The target was a phage gp6-like head-tail connector protein from Clostridioides: MLDEIKAYLRIDSDDDDNWIEKTLIPAINLYFKNAGINIDAVREEELYKLAVEMMACHWYENRGVVGDTKGIDFGLKTIMLQLQFCYEEDK

The starting design was a minibinder of 69 residues: SLKNMTKKERKERRKELKEKLKLLRENRKIIEKWLDENFGGEEDAAMVAKIKQELAGREKRVIKQIENV

Folding the sequences together gives this model.
Amino acid sequence: MLDEIKAYLRIDSDDDDNWIEKTLIPAINLYFKNAGINIDAVREEELYKLAVEMMACHWYENRGVVGDTKGIDFGLKTIMLQLQFCYEEDK
Amino acid sequence: SLKNMTKKERKERRKELKEKLKLLRENRKIIEKWLDENFGGEEDAAMVAKIKQELAGREKRVIKQIENV
């Protein structure tokens, strides 16, 4: 996930790798989990990966405000609604 | 389980699932339009195609749930 986020954001250095891996990514996953997304059901979906990258873009550009949802793009909000509609599957 | 539900409970479950399907379809239209507007380049075509397949799969799963009630 680190490399995918760096590619999406066009980050060429490793200066922020530790922060991205240990702070940003966990915060994004926790935010989506608390927003009602079943992470285990959607983790491998391309839609979820795009949602993670878009949230990373928002918080990386606003590093002093990790967790702030003010100004989140309409596209990301719409994607989150889709991800919140998880299915029951037979086990 | 669905096997132990009354006729009334099955009718209510079908109604709930049909409402969910309606919302998924409306939301899918918005997402697909947004994808086409913002990720229309060749470099994004594989990602967009896979997302569209994922969205179709979500609807198909709900349709199957309705059929099984």

The site was mostly helical. It combined nonpolar target residues, including L47, L50, M54, I79 and F85, with polar T78 and Q82 and acidic E45 and E46. The binder's first helix lay mainly along target residues 74 to 88, while its second met the stretch from E45 to L50 and reached Q82 and Y87. Nothing was measured: all structures and outcomes were computed.

The first variant combined W34Y and M47R. Binder W34 had rested on target M54, G75 and I79, and M47 on target L50. By the model's reckoning, this was a stronger binder, and it became the incumbent. Y34 gave up target I79 but hydrogen-bonded to D73, while R47 kept target L50 and formed salt bridges with E46 and E53. Either may have helped by adding polar partners to nonpolar packing.

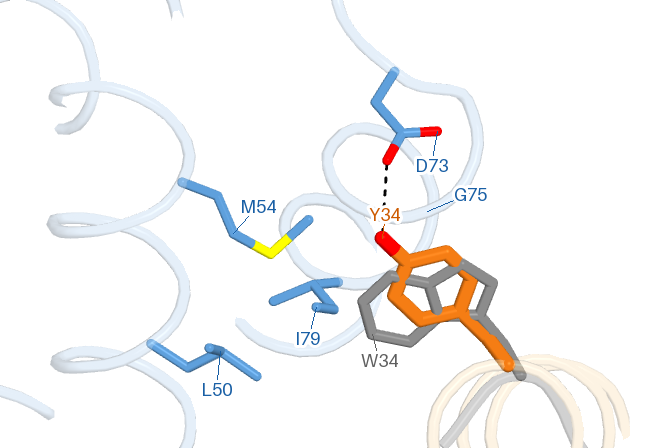
W34Y (old side chain gray, new orange) with target L50, M54, D73, G75 and I79 (blue). Only one of the repeated predictions is pictured each time, with dashes for its possible hydrogen bonds; the text follows the consensus of the predictions, so the two can differ.

I31L and I51K changed two isoleucines, the first touching target T78, I79 and Q82, the second E46, L47 and L50. Predicted binding decreased sharply. The model could not place the binder reliably, perhaps because lysine brought a charge against two leucines.

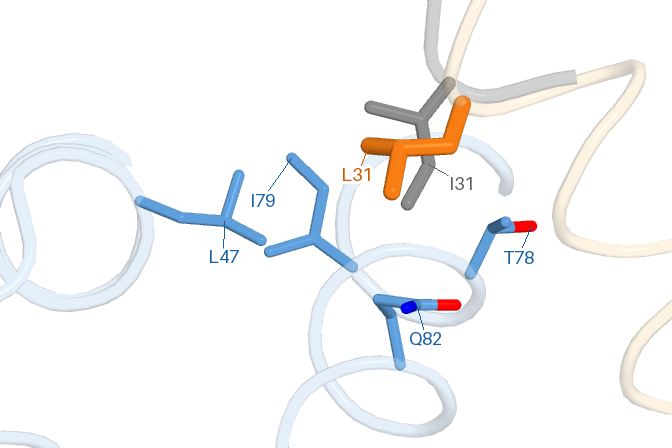
I31L with target L47, T78, I79 and Q82.

E54K came with Q65H. Binder E54 had hydrogen-bonded to the backbone of target E46 and L47, despite nearby acidic E45, and Q65 had grazed target residues 88 to 90. The variant was predicted to be strongly affinity-lowering. K54 touched only target E45, and H65 had no lasting partner. The backbone bonds apparently mattered more than relief of charge repulsion.

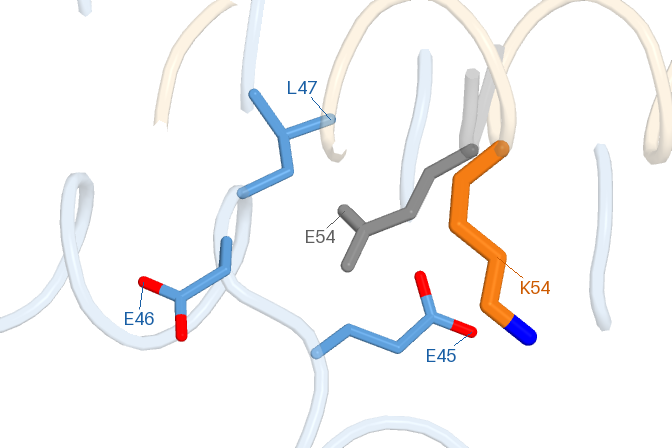
E54K beside target E45, E46 and L47.

N27Y and I51F replaced an asparagine bonded to the target's T78 backbone and the isoleucine against target L47 and L50. The computed verdict was highly detrimental. No dependable binding arrangement emerged, so crowding by the rings remained a conjecture.

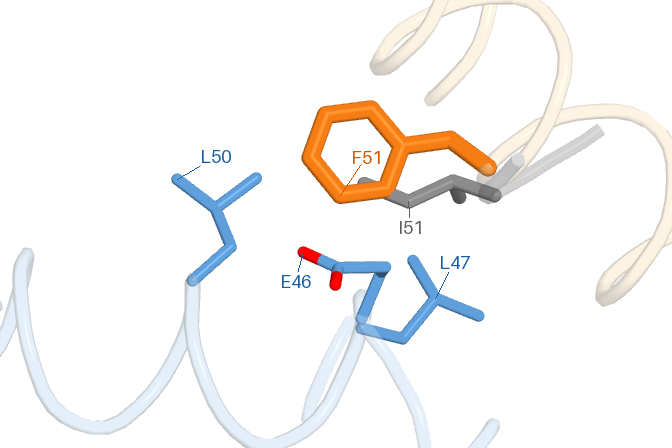
I51F with target E46, L47 and L50.

R47V and R61Y replaced the arginine paired with target E46 and E53 and another that then lacked a steady partner. The target was expected to be held about equally tightly, and the incumbent stayed. V47 only grazed target E46, while Y61 met target Y87 and bonded to the E88 backbone, possibly offsetting the lost salt bridges.

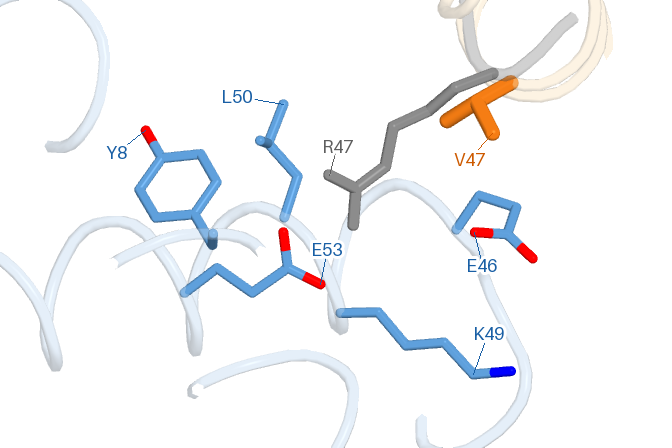
R47V near target E46, L50 and E53.

R13N, K20V and Y34K changed residues touching, respectively, target E88, F85 and the patch of M54, D73 and G75. The model made this a looser partner. V20 retained its contact, but N13 and K34 disengaged, suggesting that the ring or the salt bridge had been useful.

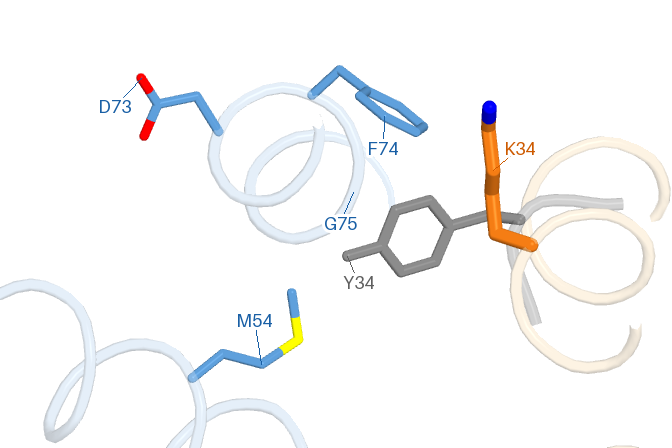
Y34K with target M54, D73, F74 and G75.

I51K, at the contact with target L47 and L50, was paired with R58K, whose arginine had engaged target E45 and Q82. The model reckoned this a far weaker binder and found no reliable placement. Both variants containing I51K had now behaved alike, which cast suspicion on that change.

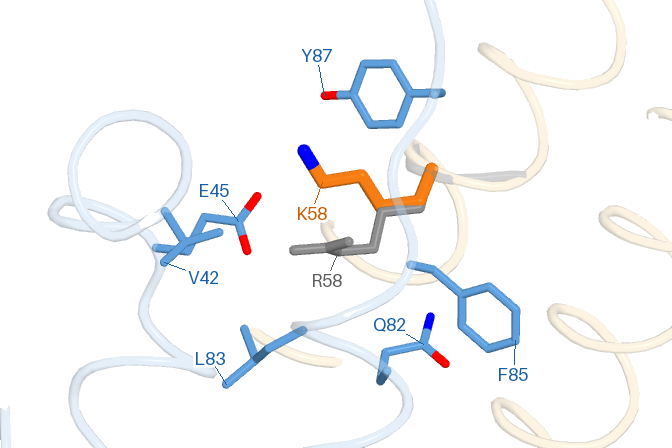
R58K, laid onto the earlier design's pose, near target E45, Q82 and Y87.

I31R, L55R and N68I came together. Binder I31 and L55 had both touched target Q82, whereas N68 had no regular partner. Computed binding fell steeply, and the binder's position became uncertain. Two long, charged side chains probably suited these packed positions poorly.

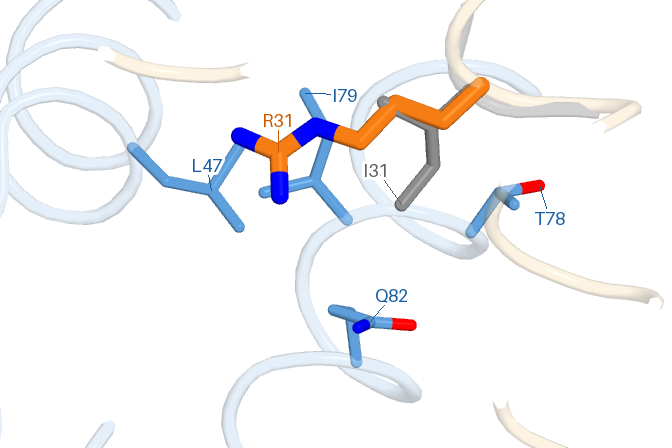
I31R, overlaid on the earlier design's pose, with target T78, I79 and Q82.

R47L and R58W, accompanied by N68E away from the contacts, replaced the arginines paired with target E45, E46 and E53. The prediction was affinity-lowering. Binder L47 touched only target E46, while W58 spread across target E45, L47, Q82, C86 and Y87. The lost salt bridges may have outweighed the broader packing.

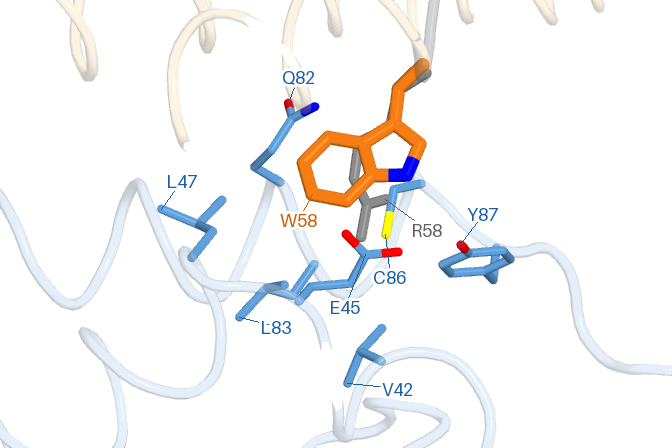
R58W among target E45, L47, Q82, C86 and Y87.

F39Y and R58Y changed a loop residue on target L50 and the arginine engaging target E45 and Q82. The computed verdict was beneficial, and the variant became the incumbent. Y39 added packing and a hydrogen bond with target Y8, while Y58 bonded to target E45 and lay against C86 and Y87. Each tyrosine offered both a ring and a polar group, and either could have supplied the gain.

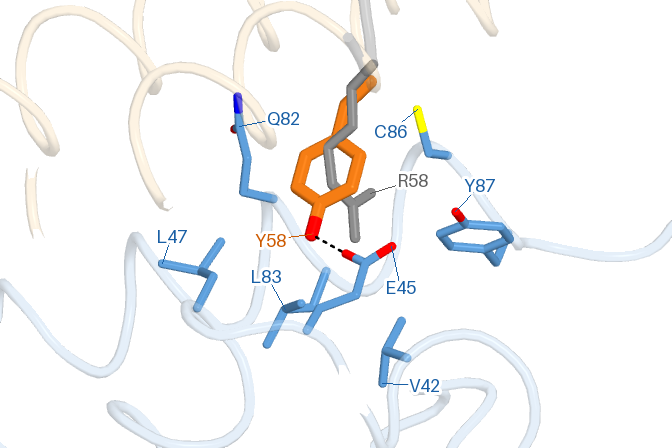
R58Y with target E45, Q82, C86 and Y87.

R47N and E54V replaced the salt-bridging arginine and the glutamate bonded to the backbone of target E46 and L47. The target was expected to be held much more weakly. Both new residues merely brushed its surface, and valine's side chain could not accept hydrogen bonds, a likely part of the cost.

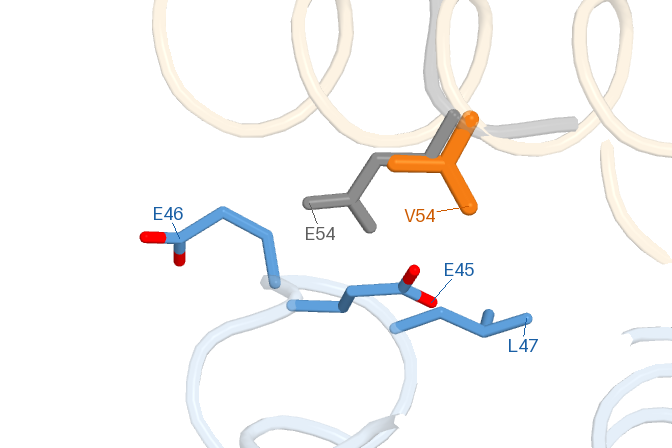
E54V beside target E45, E46 and L47.

R13K and R47G changed arginines paired with target D90 and with E46 and E53, respectively. The modelled result was a looser partner. K13 made no lasting contact and G47 scarcely reached target E46, so lost charge pairing was a plausible cause.

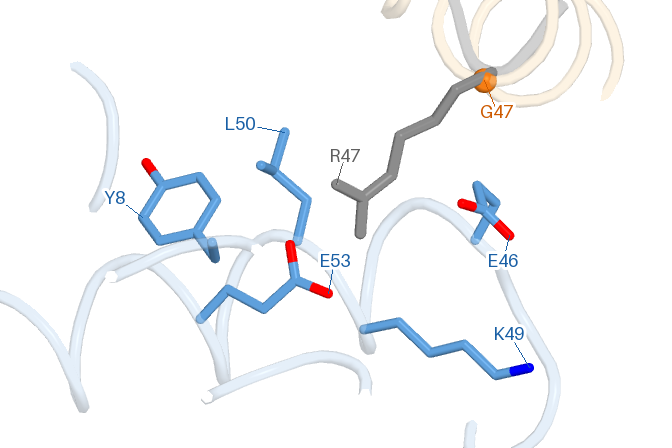
R47G near target E46, L50 and E53.

L24I, I31Q and R61I altered contacts with target Q82 and F85, with T78, I79 and Q82, and with C86 and Y87, respectively. By the model's estimate, the binder was far weaker. Q31 bonded to the target's T78 backbone, but binder positions 24 and 61 each lost a hydrogen bond. Burying a polar amide beside target I79 may also have been costly.

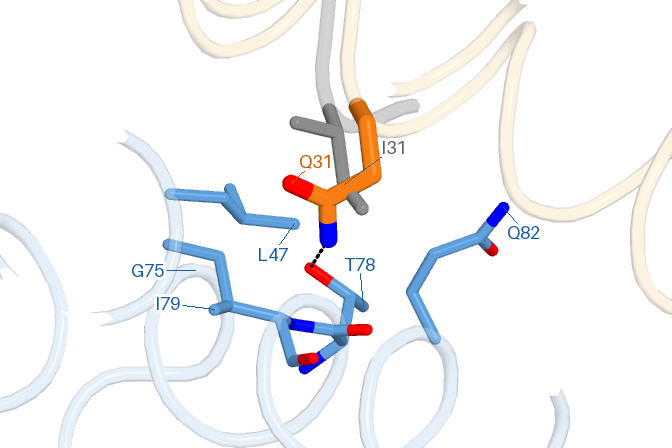
I31Q with target T78, I79 and Q82.

L23F, I30T and I31H changed first-helix residues facing target F85, F74 and T78, and the surface around I79. Predicted binding decreased greatly. Yet F23 packed against target L81 and F85, T30 kept its position's partners, and H31 bonded to the target backbone. The contacts did not readily explain the loss, although position 31 again held a sizeable polar group.

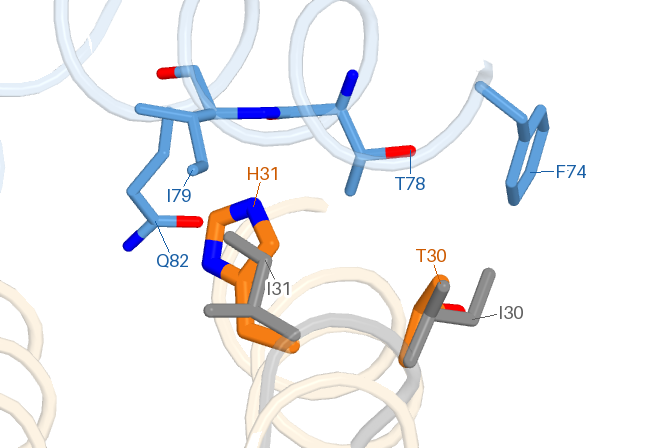
I31H and I30T with target F74, T78, I79 and Q82.

I31T and E54N replaced the isoleucine on target T78, I79 and Q82 and the backbone-binding glutamate. The pair was predicted to be roughly affinity-preserving and was not retained. T31 made only faint contact, while N54 kept the bonds to target E46 and L47. Position 54 therefore seemed to need a hydrogen-bond acceptor more than a charge.

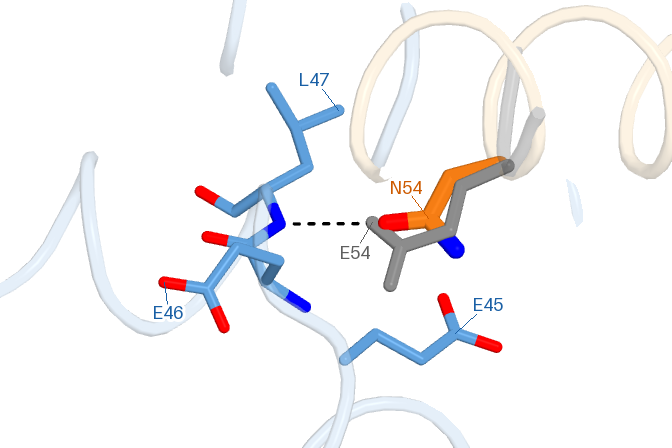
E54N beside target E45, E46 and L47.

I31T was next joined by Y39R, at the loop contact with target Y8 and L50. The computed effect was inconsequential, leaving the incumbent in place. T31 touched target T78, and R39 had no stable partner. A small, branched residue thus appeared tolerable at 31, and the loop contacts dispensable in this setting.

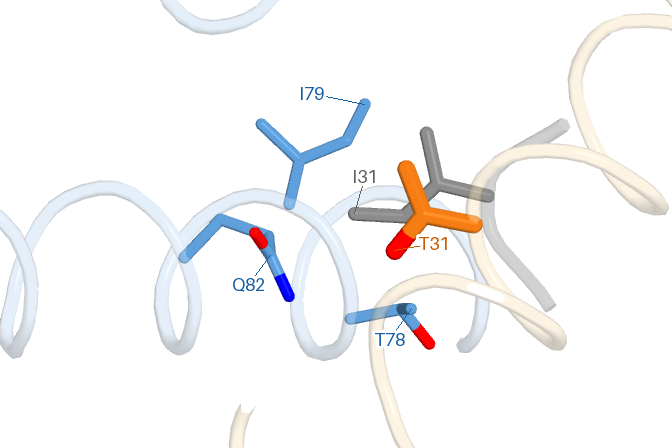
I31T with target T78, I79 and Q82.

T6S, L24M and Y58W followed. Binder T6 had no steady partner, L24 touched target Q82 and F85, and Y58 met target E45, C86 and Y87. The target was expected to be held more tightly, and this variant became the incumbent. S6 stayed free and M24 kept the same partners, while W58 reached target L47 and hydrogen-bonded to Y87. The larger ring was a plausible contributor, which suggested that the earlier tryptophan variant had suffered from its accompanying changes.

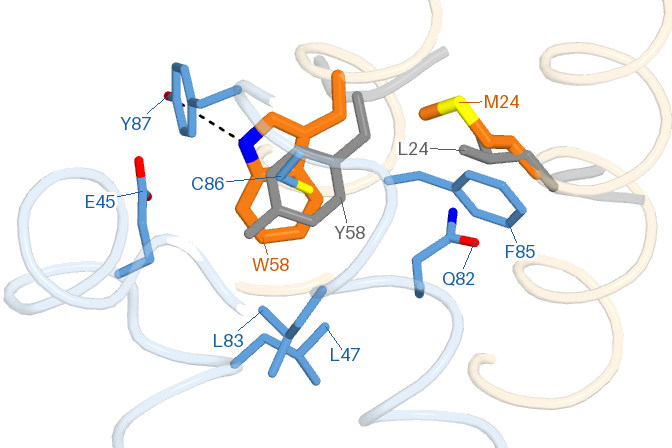
Y58W and L24M with target E45, L47, Q82, F85, C86 and Y87.

R47S and I51L changed two residues that shared target E46 and L50. The model found this a much looser partner. S47 lost steady contact, and L51 kept target E46 and L47 but not L50. Uncovering that leucine while removing the salt bridges probably accounted for the decline.

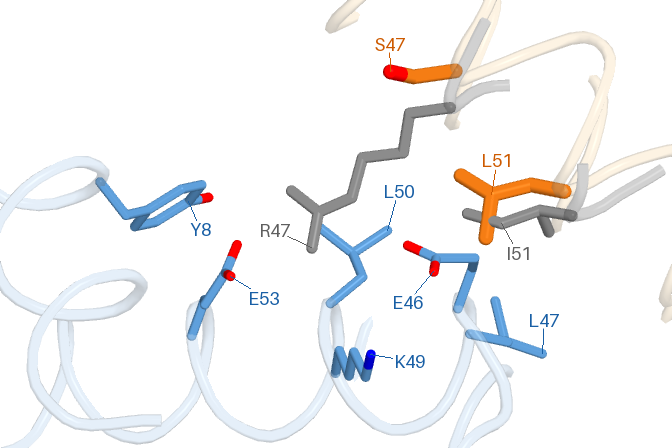
I51L and R47S with target E46, L47, L50 and E53.

M24V, R47M and E54R replaced the methionine on target Q82 and F85, the arginine paired with target E46 and E53, and the backbone-binding glutamate. By the model's reckoning, the variant bound far more weakly than the incumbent. V24 retained target F85, and M47 only skimmed target E46. R54 gained a salt bridge to target E45 but lost the backbone bonds, apparently a poor exchange.

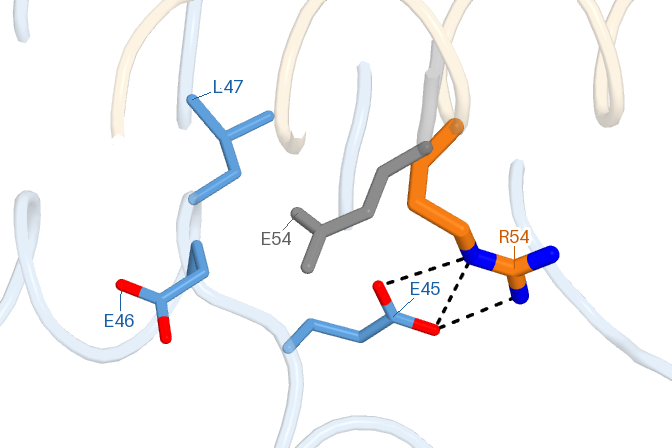
E54R beside target E45, E46 and L47.

The best design carried T6S, L24M, W34Y, F39Y, M47R and R58W. Its interface was modelled with confidence, and it was predicted to bind far better than the start: SLKNMSKKERKERRKELKEKLKLMRENRKIIEKYLDENYGGEEDAARVAKIKQELAGWEKRVIKQIENV

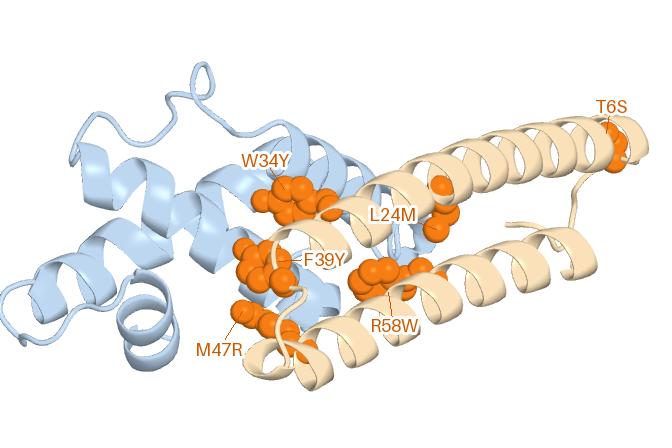
The final complex, with the target pale blue, the binder pale orange and the changed side chains as orange spheres.

The predictions favored a closely fitted nonpolar centre surrounded by specific polar contacts, although no change was tested alone. On the binder's second helix, they preferred isoleucine at 51 against target L47 and L50, and an acceptor at 54, glutamate or asparagine, for the target's E46 and L47 backbone. Arginine suited 47, opposite target E46 and E53, though valine was tolerated alongside R61Y. An aromatic residue, tryptophan in the best design, suited 58 beside target C86 and Y87.

On the first helix, they favored isoleucine or threonine at 31, tyrosine at 34 near target M54 and D73, and methionine or leucine at 24 against target F85. Loop position 39 was more permissive. They weighed against large polar residues at 31, charge or altered shape at 51, and giving up the backbone hydrogen bonds at 54, even for a charge complementary to the target's.